# Mutational analysis of a minibinder against a ferredoxin family protein

The target is a ferredoxin family protein.

Target sequence: MKIYINEEFCSGCGICIEFCPKKILIPSSSLSKKGVFPPMVNKIEECTECKICELYCSDFAIAVEGDNHE

Starting minibinder sequence: SPKKVMMLRISDRLKELFKGVDKEVIERADEIKNLVKQNNFEEAKEKVDDLADRVLEVIENGGLGSKSKEMMARKAVERMRMLLN

Predicted complex (target, then binder):
């Protein structure tokens, strides 16, 4: 299981952090080049591939890769 | 590769936005998806321009019917261009 984050695309809205049911995502501790705090992955082992983060991201900045469907 | 995965996801989200709206957008998004699966990013880049043209045409004709869907569709093609450049 992998979660990809493109910091160039991310506006820092925090929706993915808020709505992840397993709280896998936390705000970065460092500013991106865009001056925001993008999500970073904290507990990847708890990810269920629900893809809520991916679907709610209006910047197309986050994607979830499962083991067998890519 | 993050580029590959993101291209595939954006393609799928575009197809969902245009389901029941425009068959040509769906077909062009599928074409790009297949090229990306084959790692043919050079040809995919050219096809993104064709996709973008059709997306804008459907938007201008009022086919999506929602400003939020229009913004999402425009951003999706922009992100595909950025990923392939």
């Amino acid at each position: 299981m992998k979660i990809y984050i493109n910091e160039e695309f991310c506006s820092g809205c925090g929706i993915c952090i808020e709505f992840c049911p397993k709280k896998i995502l936390i705000p970065s501790s460092s500013l991106s080049k865009k001056g925001v705090f993008p999500p970073m992955v904290n507990k990847i082992e708890e990810c269920t591939e629900c893809k809520i983060c991916e679907l709610y991201c209006s910047d197309f900045a986050i994607a979830v890769e499962g083991d067998n469907h890519e | 590769s993050p580029k590959k995965v993101m291209m595939l996801r954006i393609s799928d989200r575009l197809k969902e936005l245009f389901k029941g709206v425009d068959k040509e957008v769906i077909e062009r998004a599928d074409e790009i998806k297949n090229l990306v699966k084959q790692n043919n990013f050079e040809e995919a880049k050219e096809k993104v321009d064709d996709l973008a043209d059709r997306v804008l045409e459907v938007i201008e004709n009022g086919g999506l019917g929602s400003k939020s869907k229009e913004m999402m569709a425009r951003k999706a093609v922009e992100r595909m261009r950025m990923l392939l450049n």

All structures are predicted, and every binding outcome is computed from the modelled interfaces rather than measured.

## Candidate 1: L83P

The mutation L83P replaces a leucine near the end of binder helix 4 that rests against target F9. For binding to the target, L83P is predicted to be strongly detrimental. The variant cannot be placed reliably on the target, so its contacts are unknown. Proline lacks the reach of leucine and disturbs helical hydrogen bonding, and either effect could undermine packing around F9. The starting design remains the current lead.

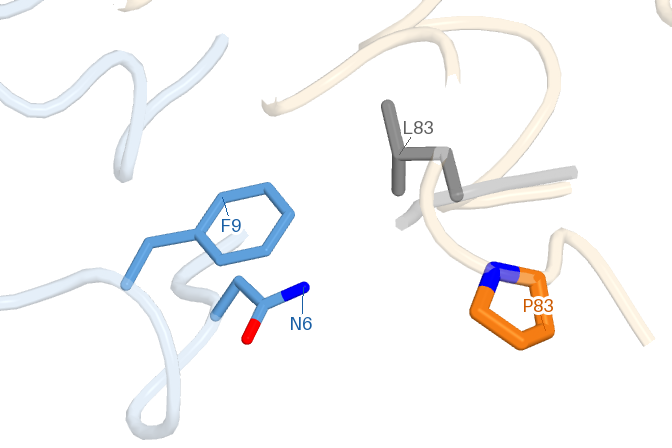
L83P is shown near target N6 and F9, with the variant laid onto the earlier pose, the old side chain gray, the new one orange and target residues blue. Throughout, dashed lines are the polar contacts of just the one model drawn; the description keeps to bonds found in a majority of the models.

## Candidate 2: I10V/R79K

I10V/R79K changes both contacting helices. Binder I10, in helix 1, touches target F60. Binder R79, in helix 4, lies against target F9 and F60, hydrogen-bonds to the backbone of F9 and D59, and forms a salt bridge with D59, while sitting near the like-charged target K34.

The pair is computed to be highly unfavorable for binding, and no dependable pose emerges. Valine may cover F60 less fully, and lysine keeps the charge but lacks arginine's flat, hydrogen-bonding guanidinium group. The two effects cannot be separated, and neither mutation is kept.

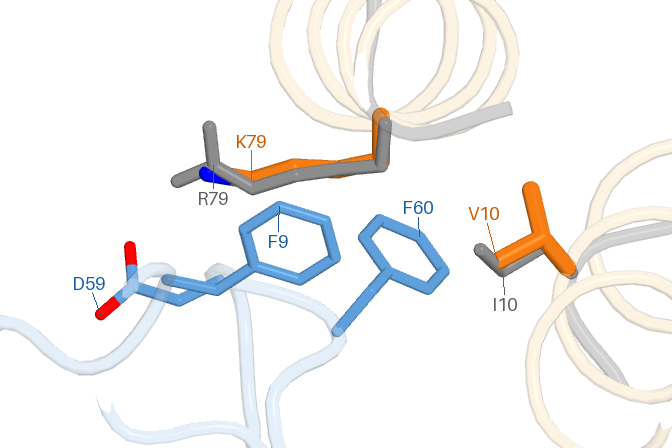
I10V/R79K is shown with target F9, D59 and F60.

## Candidate 3: K75N

K75N replaces a lysine in binder helix 4 that forms a salt bridge with target D59 and leans on target F60. Should this mutation be made, recognition of the target is expected to deteriorate.

N75 still touches F60 and hydrogen-bonds to the backbone of target S58, but the salt bridge is gone. Elsewhere, binder M6 gains contact with target A63, while binder R9 and R13 lose their hydrogen bonds to the backbone of target V64 and C57, respectively. A short, neutral amide probably cannot make up for the charge pair. The current lead keeps K75.

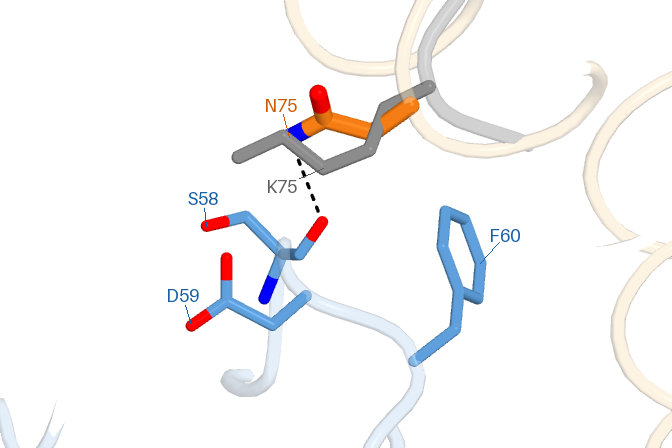
K75N is shown with target S58, D59 and F60.

## Candidate 4: A76V/R79Q

A76V/R79Q alters two positions in binder helix 4: A76 sits against target F60, and R79 engages target F9, D59 and F60. This variant is one to drop, as it is predicted to bind much worse. Its placement on the target is uncertain. Branched valine may crowd F60, and glutamine has neither the charge nor the length of arginine, but the loss cannot be assigned to either alone.

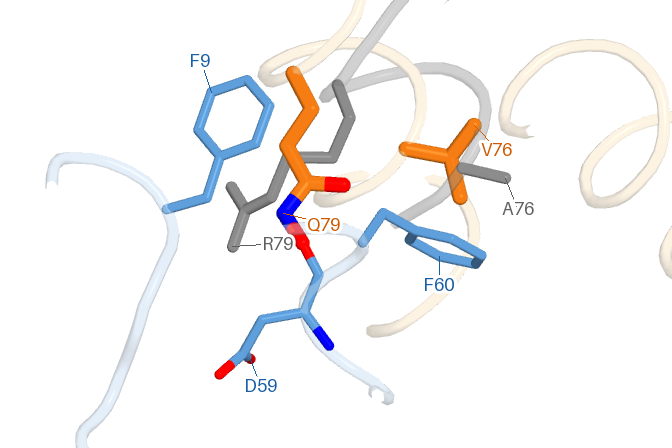
A76V/R79Q is shown with target F9, D59 and F60.

## Candidate 5: K15R

K15R exchanges one basic residue for another at a position in binder helix 1 that has no persistent contact with the target. The variant probably binds about equally, according to the prediction. R15 also makes no lasting contact, which would explain the lack of effect. The starting design remains the current lead.

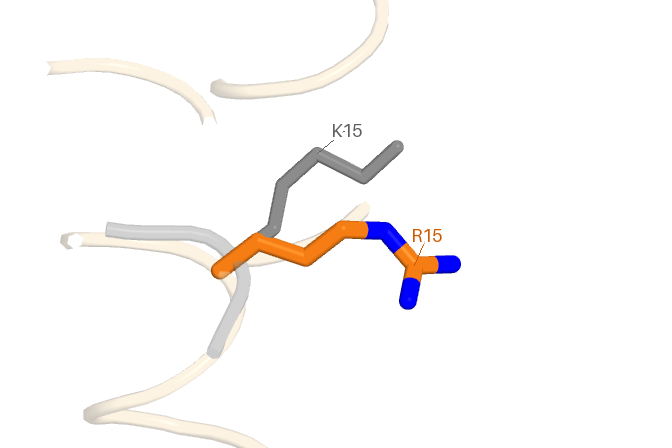
K15R is shown, with no target residue near enough to be drawn.

## Candidate 6: R79I

R79I puts a branched hydrocarbon in place of the binder arginine that touches target F9 and F60 and makes polar bonds to D59 and the F9 backbone. Its computed effect on this binder is to lower affinity sharply. No trustworthy complex is obtained. An isoleucine side chain could in principle pack against aromatic rings, but it cannot donate hydrogen bonds, and the loss of these bonds or of reach is a plausible cause. R79 is retained.

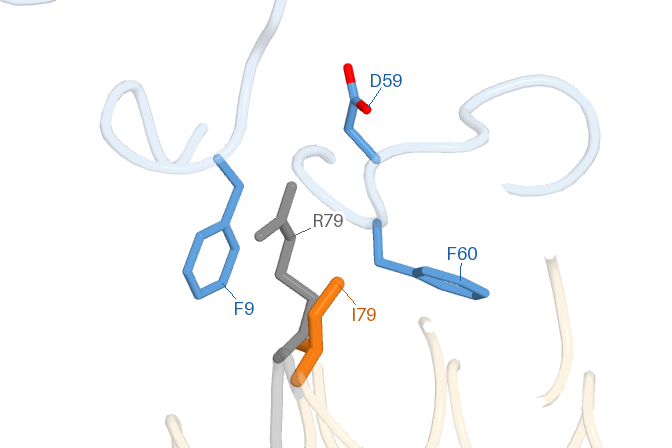
R79I is shown with target F9, D59 and F60.

## Candidate 7: R79V

R79V places a smaller branched residue at the same binder position, where arginine spans target F9, D59 and F60. For target binding, R79V is modelled as severely detrimental, and it is not adopted. The pose is too uncertain to yield contacts. Valine probably shares the shortcomings of isoleucine, with even less surface to offer the two rings.

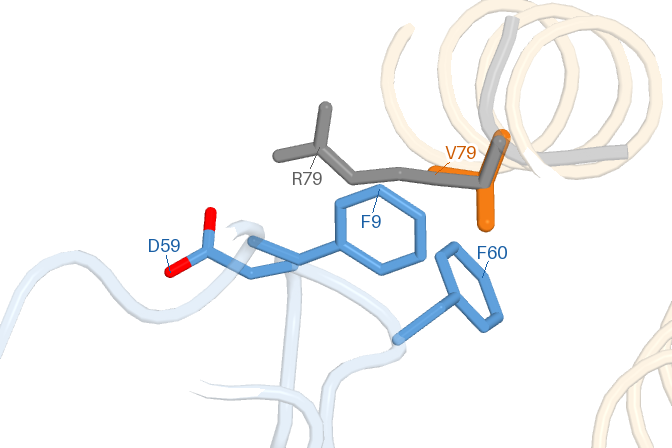
R79V is shown with target F9, D59 and F60.

## Candidate 8: P2V/K75R

P2V/K75R changes binder P2, which meets target Y4 from the start of helix 1, and binder K75, which pairs with target D59 and touches F60. The combination is predicted to be very unfavorable for binding, and the binder finds no well-defined position. Because the charge at position 75 is preserved, the cause may be arginine's bulkier tip, a change at the start of helix 1, or both. Neither mutation is carried forward.

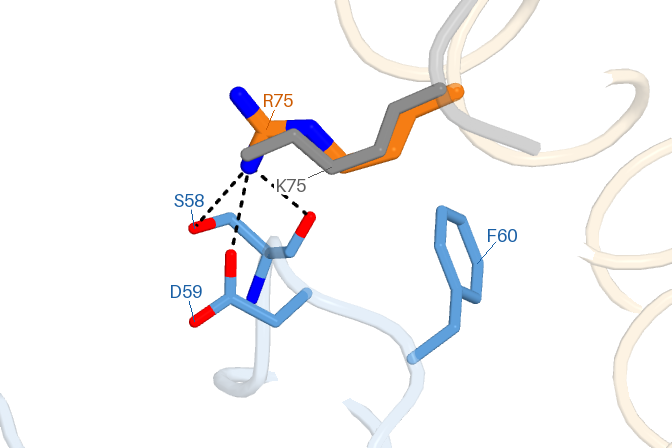
The K75R mutation of this pair is shown with target S58, D59 and F60.

## Candidate 9: L83A

L83A shortens the binder leucine that contacts target F9. Should it be made, predicted recognition of the target deteriorates greatly, and no reliable pose remains. Alanine suits a helix well, so backbone disruption alone is unlikely to explain both this result and that of L83P. The simpler inference is that F9 needs a sizeable hydrophobic partner here. L83 stays.

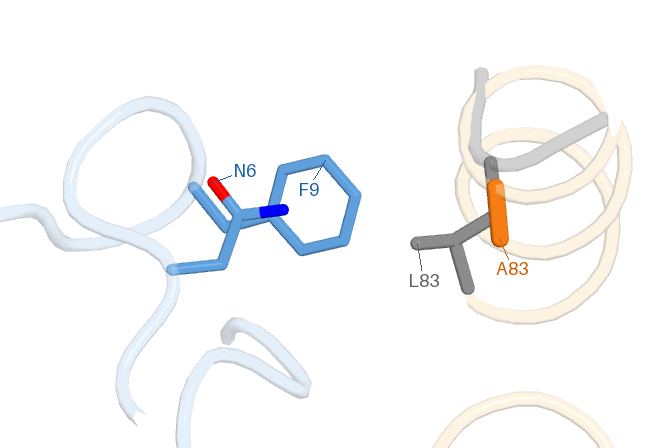
L83A is shown with target N6 and F9.

## Candidate 10: I10L

I10L moves the branch point of the binder side chain that meets target F60 from helix 1. The variant is dropped, since it is computed to bind worse. L10 still touches F60, but binder R13 loses its hydrogen bond to the backbone of target C57. As the two isomers are alike in size and hydrophobicity, the exact shape beside F60 appears to matter, perhaps by influencing how R13 sits one turn away.

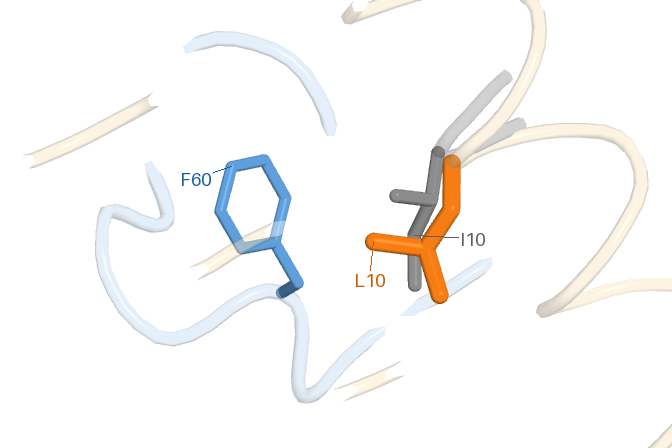
I10L is shown with target F60.

## Candidate 11: R79L

R79L substitutes leucine for the binder arginine that contacts target F9, D59 and F60. By prediction, the variant probably binds far worse, and its docking is unresolved. Leucine favors helices more than isoleucine or valine does, so poor helix formation is an unlikely common cause. The position seems to require arginine's combination of length and a broad polar tip. The starting design is still the current lead.

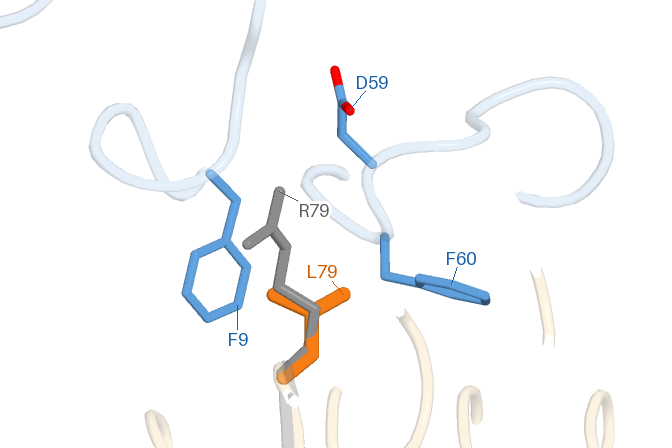
R79L is shown with target F9, D59 and F60, with the variant laid onto the earlier pose.

## Candidate 12: R9A

R9A truncates an arginine in binder helix 1 that lies against target E54, forms a salt bridge with it and hydrogen-bonds to the backbone of target V64. This arginine is also close to the positively charged target K51. The predicted effect of R9A on this binder is to raise affinity, and the variant becomes the current lead.

A9 keeps only packing against E54. Binder M6 gains contact with target A61, while binder R79 loses its salt bridge with target D59 and its hydrogen bond to the F9 backbone. Relief of repulsion from K51, or easier seating of helix 1, may outweigh the lost polar bonds. The result also suggests that the value of R79 does not rest on its salt bridge alone.

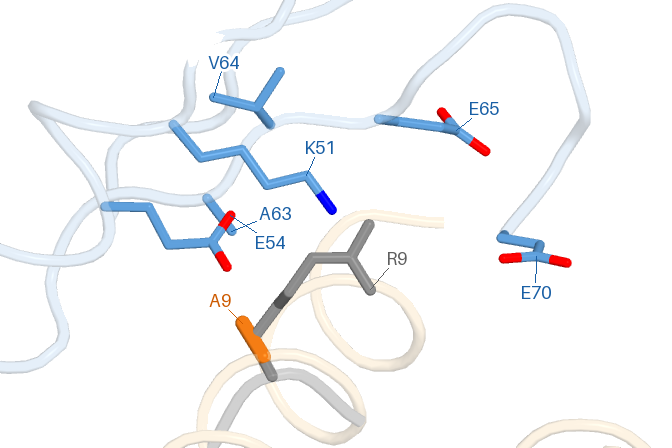
R9A is shown with target K51, E54, A63, V64, E65 and E70.

## Candidate 13: V5L/A76H

V5L/A76H enlarges two binder residues. In the current lead, V5 in helix 1 touches Y4, A63 and E65 on the target's strands, and A76 abuts target F60. For binding to the target, the pair is expected to be highly detrimental. The complex cannot be modelled with confidence. Either larger side chain could overfill a close contact, and their contributions are not resolved. Both mutations are discarded.

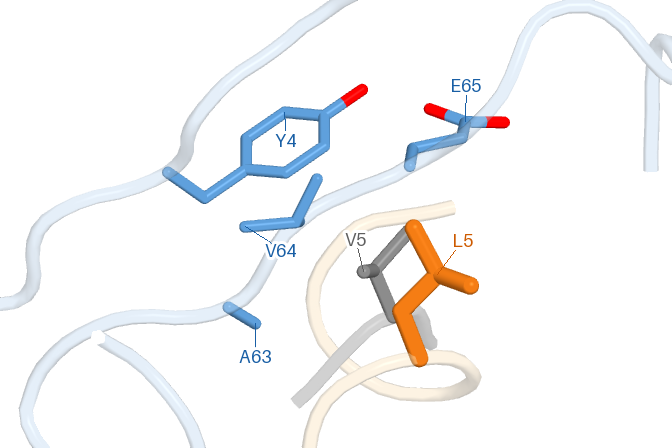
The V5L mutation of this pair is shown with target Y4, A63, V64 and E65.

## Candidate 14: M6F

M6F introduces an aromatic ring into binder helix 1, where methionine lies across target Y4, I5, N6, A61 and I62. M6F is predicted to be favorable for binding. F6 preserves all of these contacts and also reaches target A63. A broad, rigid ring probably fills this patch of strand and loop residues better than a flexible methionine does. The current lead now carries M6F/R9A.

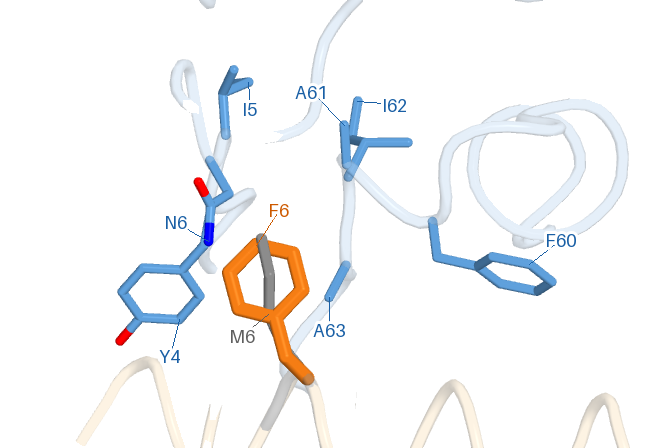
M6F is shown with target Y4, I5, N6, F60, A61, I62 and A63.

## Candidate 15: F6N/A9K

F6N/A9K changes binder F6, which covers target Y4 to N6 and A61 to A63, and binder A9, which only grazes target E54 and A63. Should both mutations be made, modelled recognition of the target deteriorates steeply, leaving no credible pose. Asparagine removes much of the nonpolar surface at position 6, and lysine returns a positive charge to the vicinity of target K51. Either could be responsible, and the current lead is unchanged.

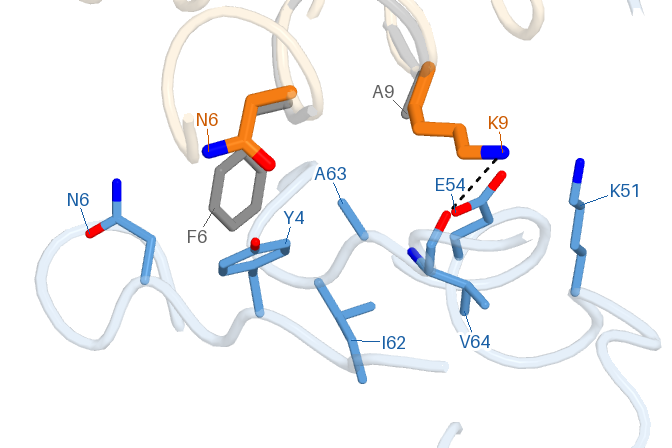
F6N/A9K is shown with target Y4, N6, K51, E54, I62, A63 and V64.

## Candidate 16: A76L

A76L adds hydrophobic bulk where the binder's alanine meets target F60. This variant is set aside, with weaker predicted binding. L76 still contacts F60, but binder M72 no longer touches target S58, and binder R13 loses its hydrogen bond to the target C57 backbone. Leucine may hold the target loop away from its other partners. Such crowding would also fit the candidates containing A76V and A76H, although each carries a second mutation.

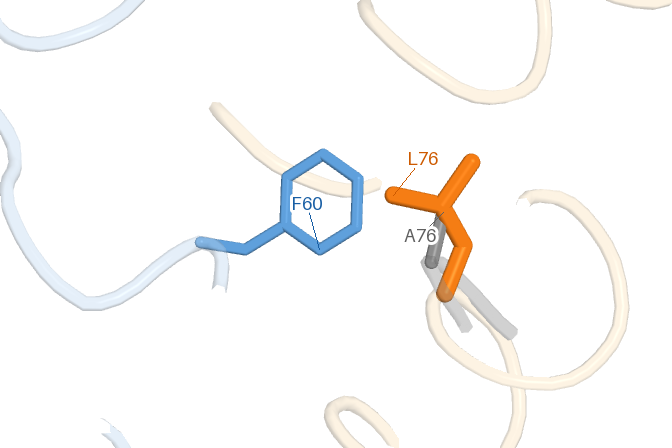
A76L is shown with target F60.

## Candidate 17: S11N/K15R

S11N/K15R changes two residues of binder helix 1, neither in sustained contact with the target. The prediction is that this variant probably binds better, and both mutations join M6F/R9A in the current lead. Neither N11 nor R15 forms a stable target contact, so the contacts do not explain the gain. K15R alone is neutral in the starting design, which hints at a role for S11N, but the background differs and S11N is not tested by itself.

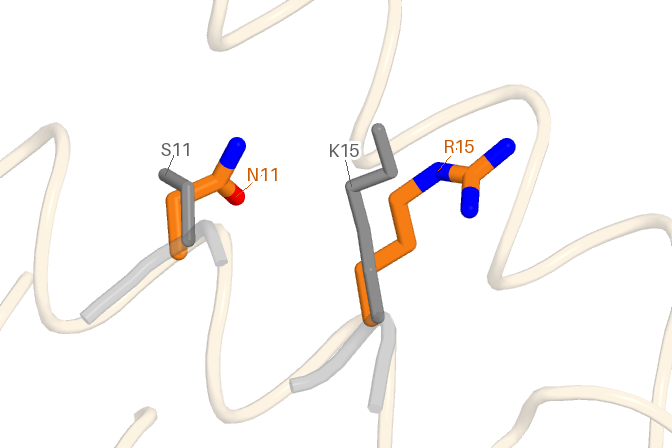
S11N/K15R is shown, with no target residue near enough to be drawn.

## Candidate 18: K75W

K75W replaces the binder lysine that, in the current lead, hydrogen-bonds to the target S58 backbone, forms a salt bridge with D59 and rests on F60. What this mutation does to the binder is lower its computed affinity. W75 retains the F60 contact but neither polar interaction. Since K75N also keeps F60 and loses the salt bridge, pairing with D59 is probably an important part of the lysine's contribution. K75 is retained.

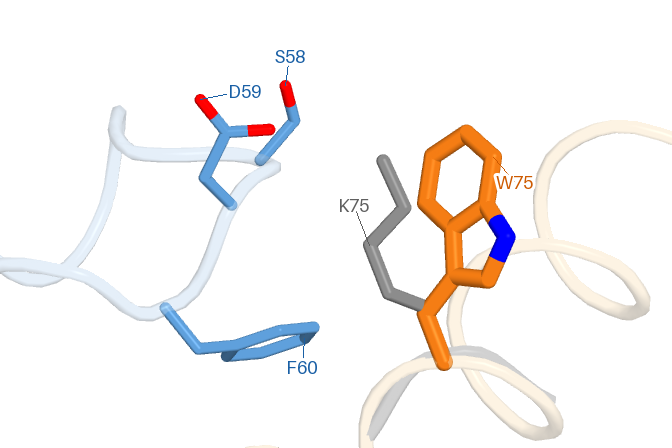
K75W is shown with target S58, D59 and F60.

## Candidate 19: F6L

F6L puts leucine in place of the binder ring that covers target Y4, I5, N6, A61, I62 and A63. As modelled, the variant probably binds much worse, and it is not kept. The binder shifts to a different pose, in which L6 has no consistent target contact. Hydrophobicity alone appears insufficient: methionine and phenylalanine both extend across this patch, whereas the shorter, branched leucine may fail to anchor it.

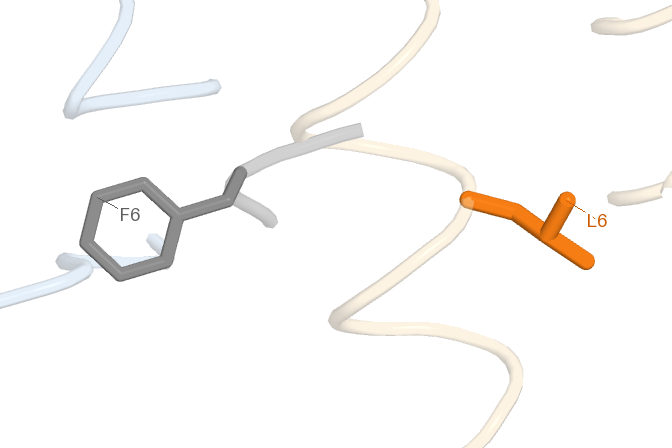
F6L is shown with the old binder laid onto the new pose and no target residue near enough to be drawn.

## Final design: M6F/R9A/S11N/K15R

The best design overall is candidate 17, which carries M6F/R9A/S11N/K15R. It is predicted to bind far better than the starting design, and its interface is modelled with confidence.

Final sequence: SPKKVFMLAINDRLRELFKGVDKEVIERADEIKNLVKQNNFEEAKEKVDDLADRVLEVIENGGLGSKSKEMMARKAVERMRMLLN

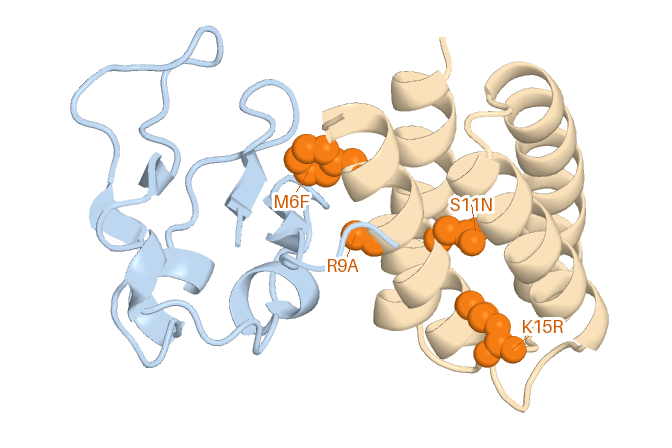
The whole final complex is shown with the target pale blue, the binder pale orange and the side chains that differ from the start as orange spheres.

## What the target wants from a binder

The predictions favor a binder that covers the target's strands with helix 1 and surrounds target F60 with helices 1 and 4. On the strands, binder position 6 does best with phenylalanine, supported by P2 and V5 against target Y4. Methionine is second best there, while leucine is strongly disfavored. At binder position 9, near target E54 and K51, a small neutral alanine is preferred to arginine despite the lost salt bridge.

Around target F60, the models favor isoleucine at binder position 10 and a small alanine at 76, with M72 adding further packing. Long basic side chains on the binder both touch this ring and make polar bonds nearby: R13 to the backbone of target E54, L55 and C57, K75 to the S58 backbone and the D59 side chain, and R79 to the D59 backbone. Target F9 is covered by binder R79, M82 and L83, the last apparently needing a large hydrophobic side chain. The roles of R13, M72 and M82 are inferred from contacts alone, and binder N11 and R15 are favored as a pair for reasons the contacts do not reveal.

The predictions argue against replacing binder R79, shortening L83 or changing it to proline, removing the charge at 75, adding bulk at 76, and assuming that one hydrophobic residue can stand in for another at positions 6 and 10.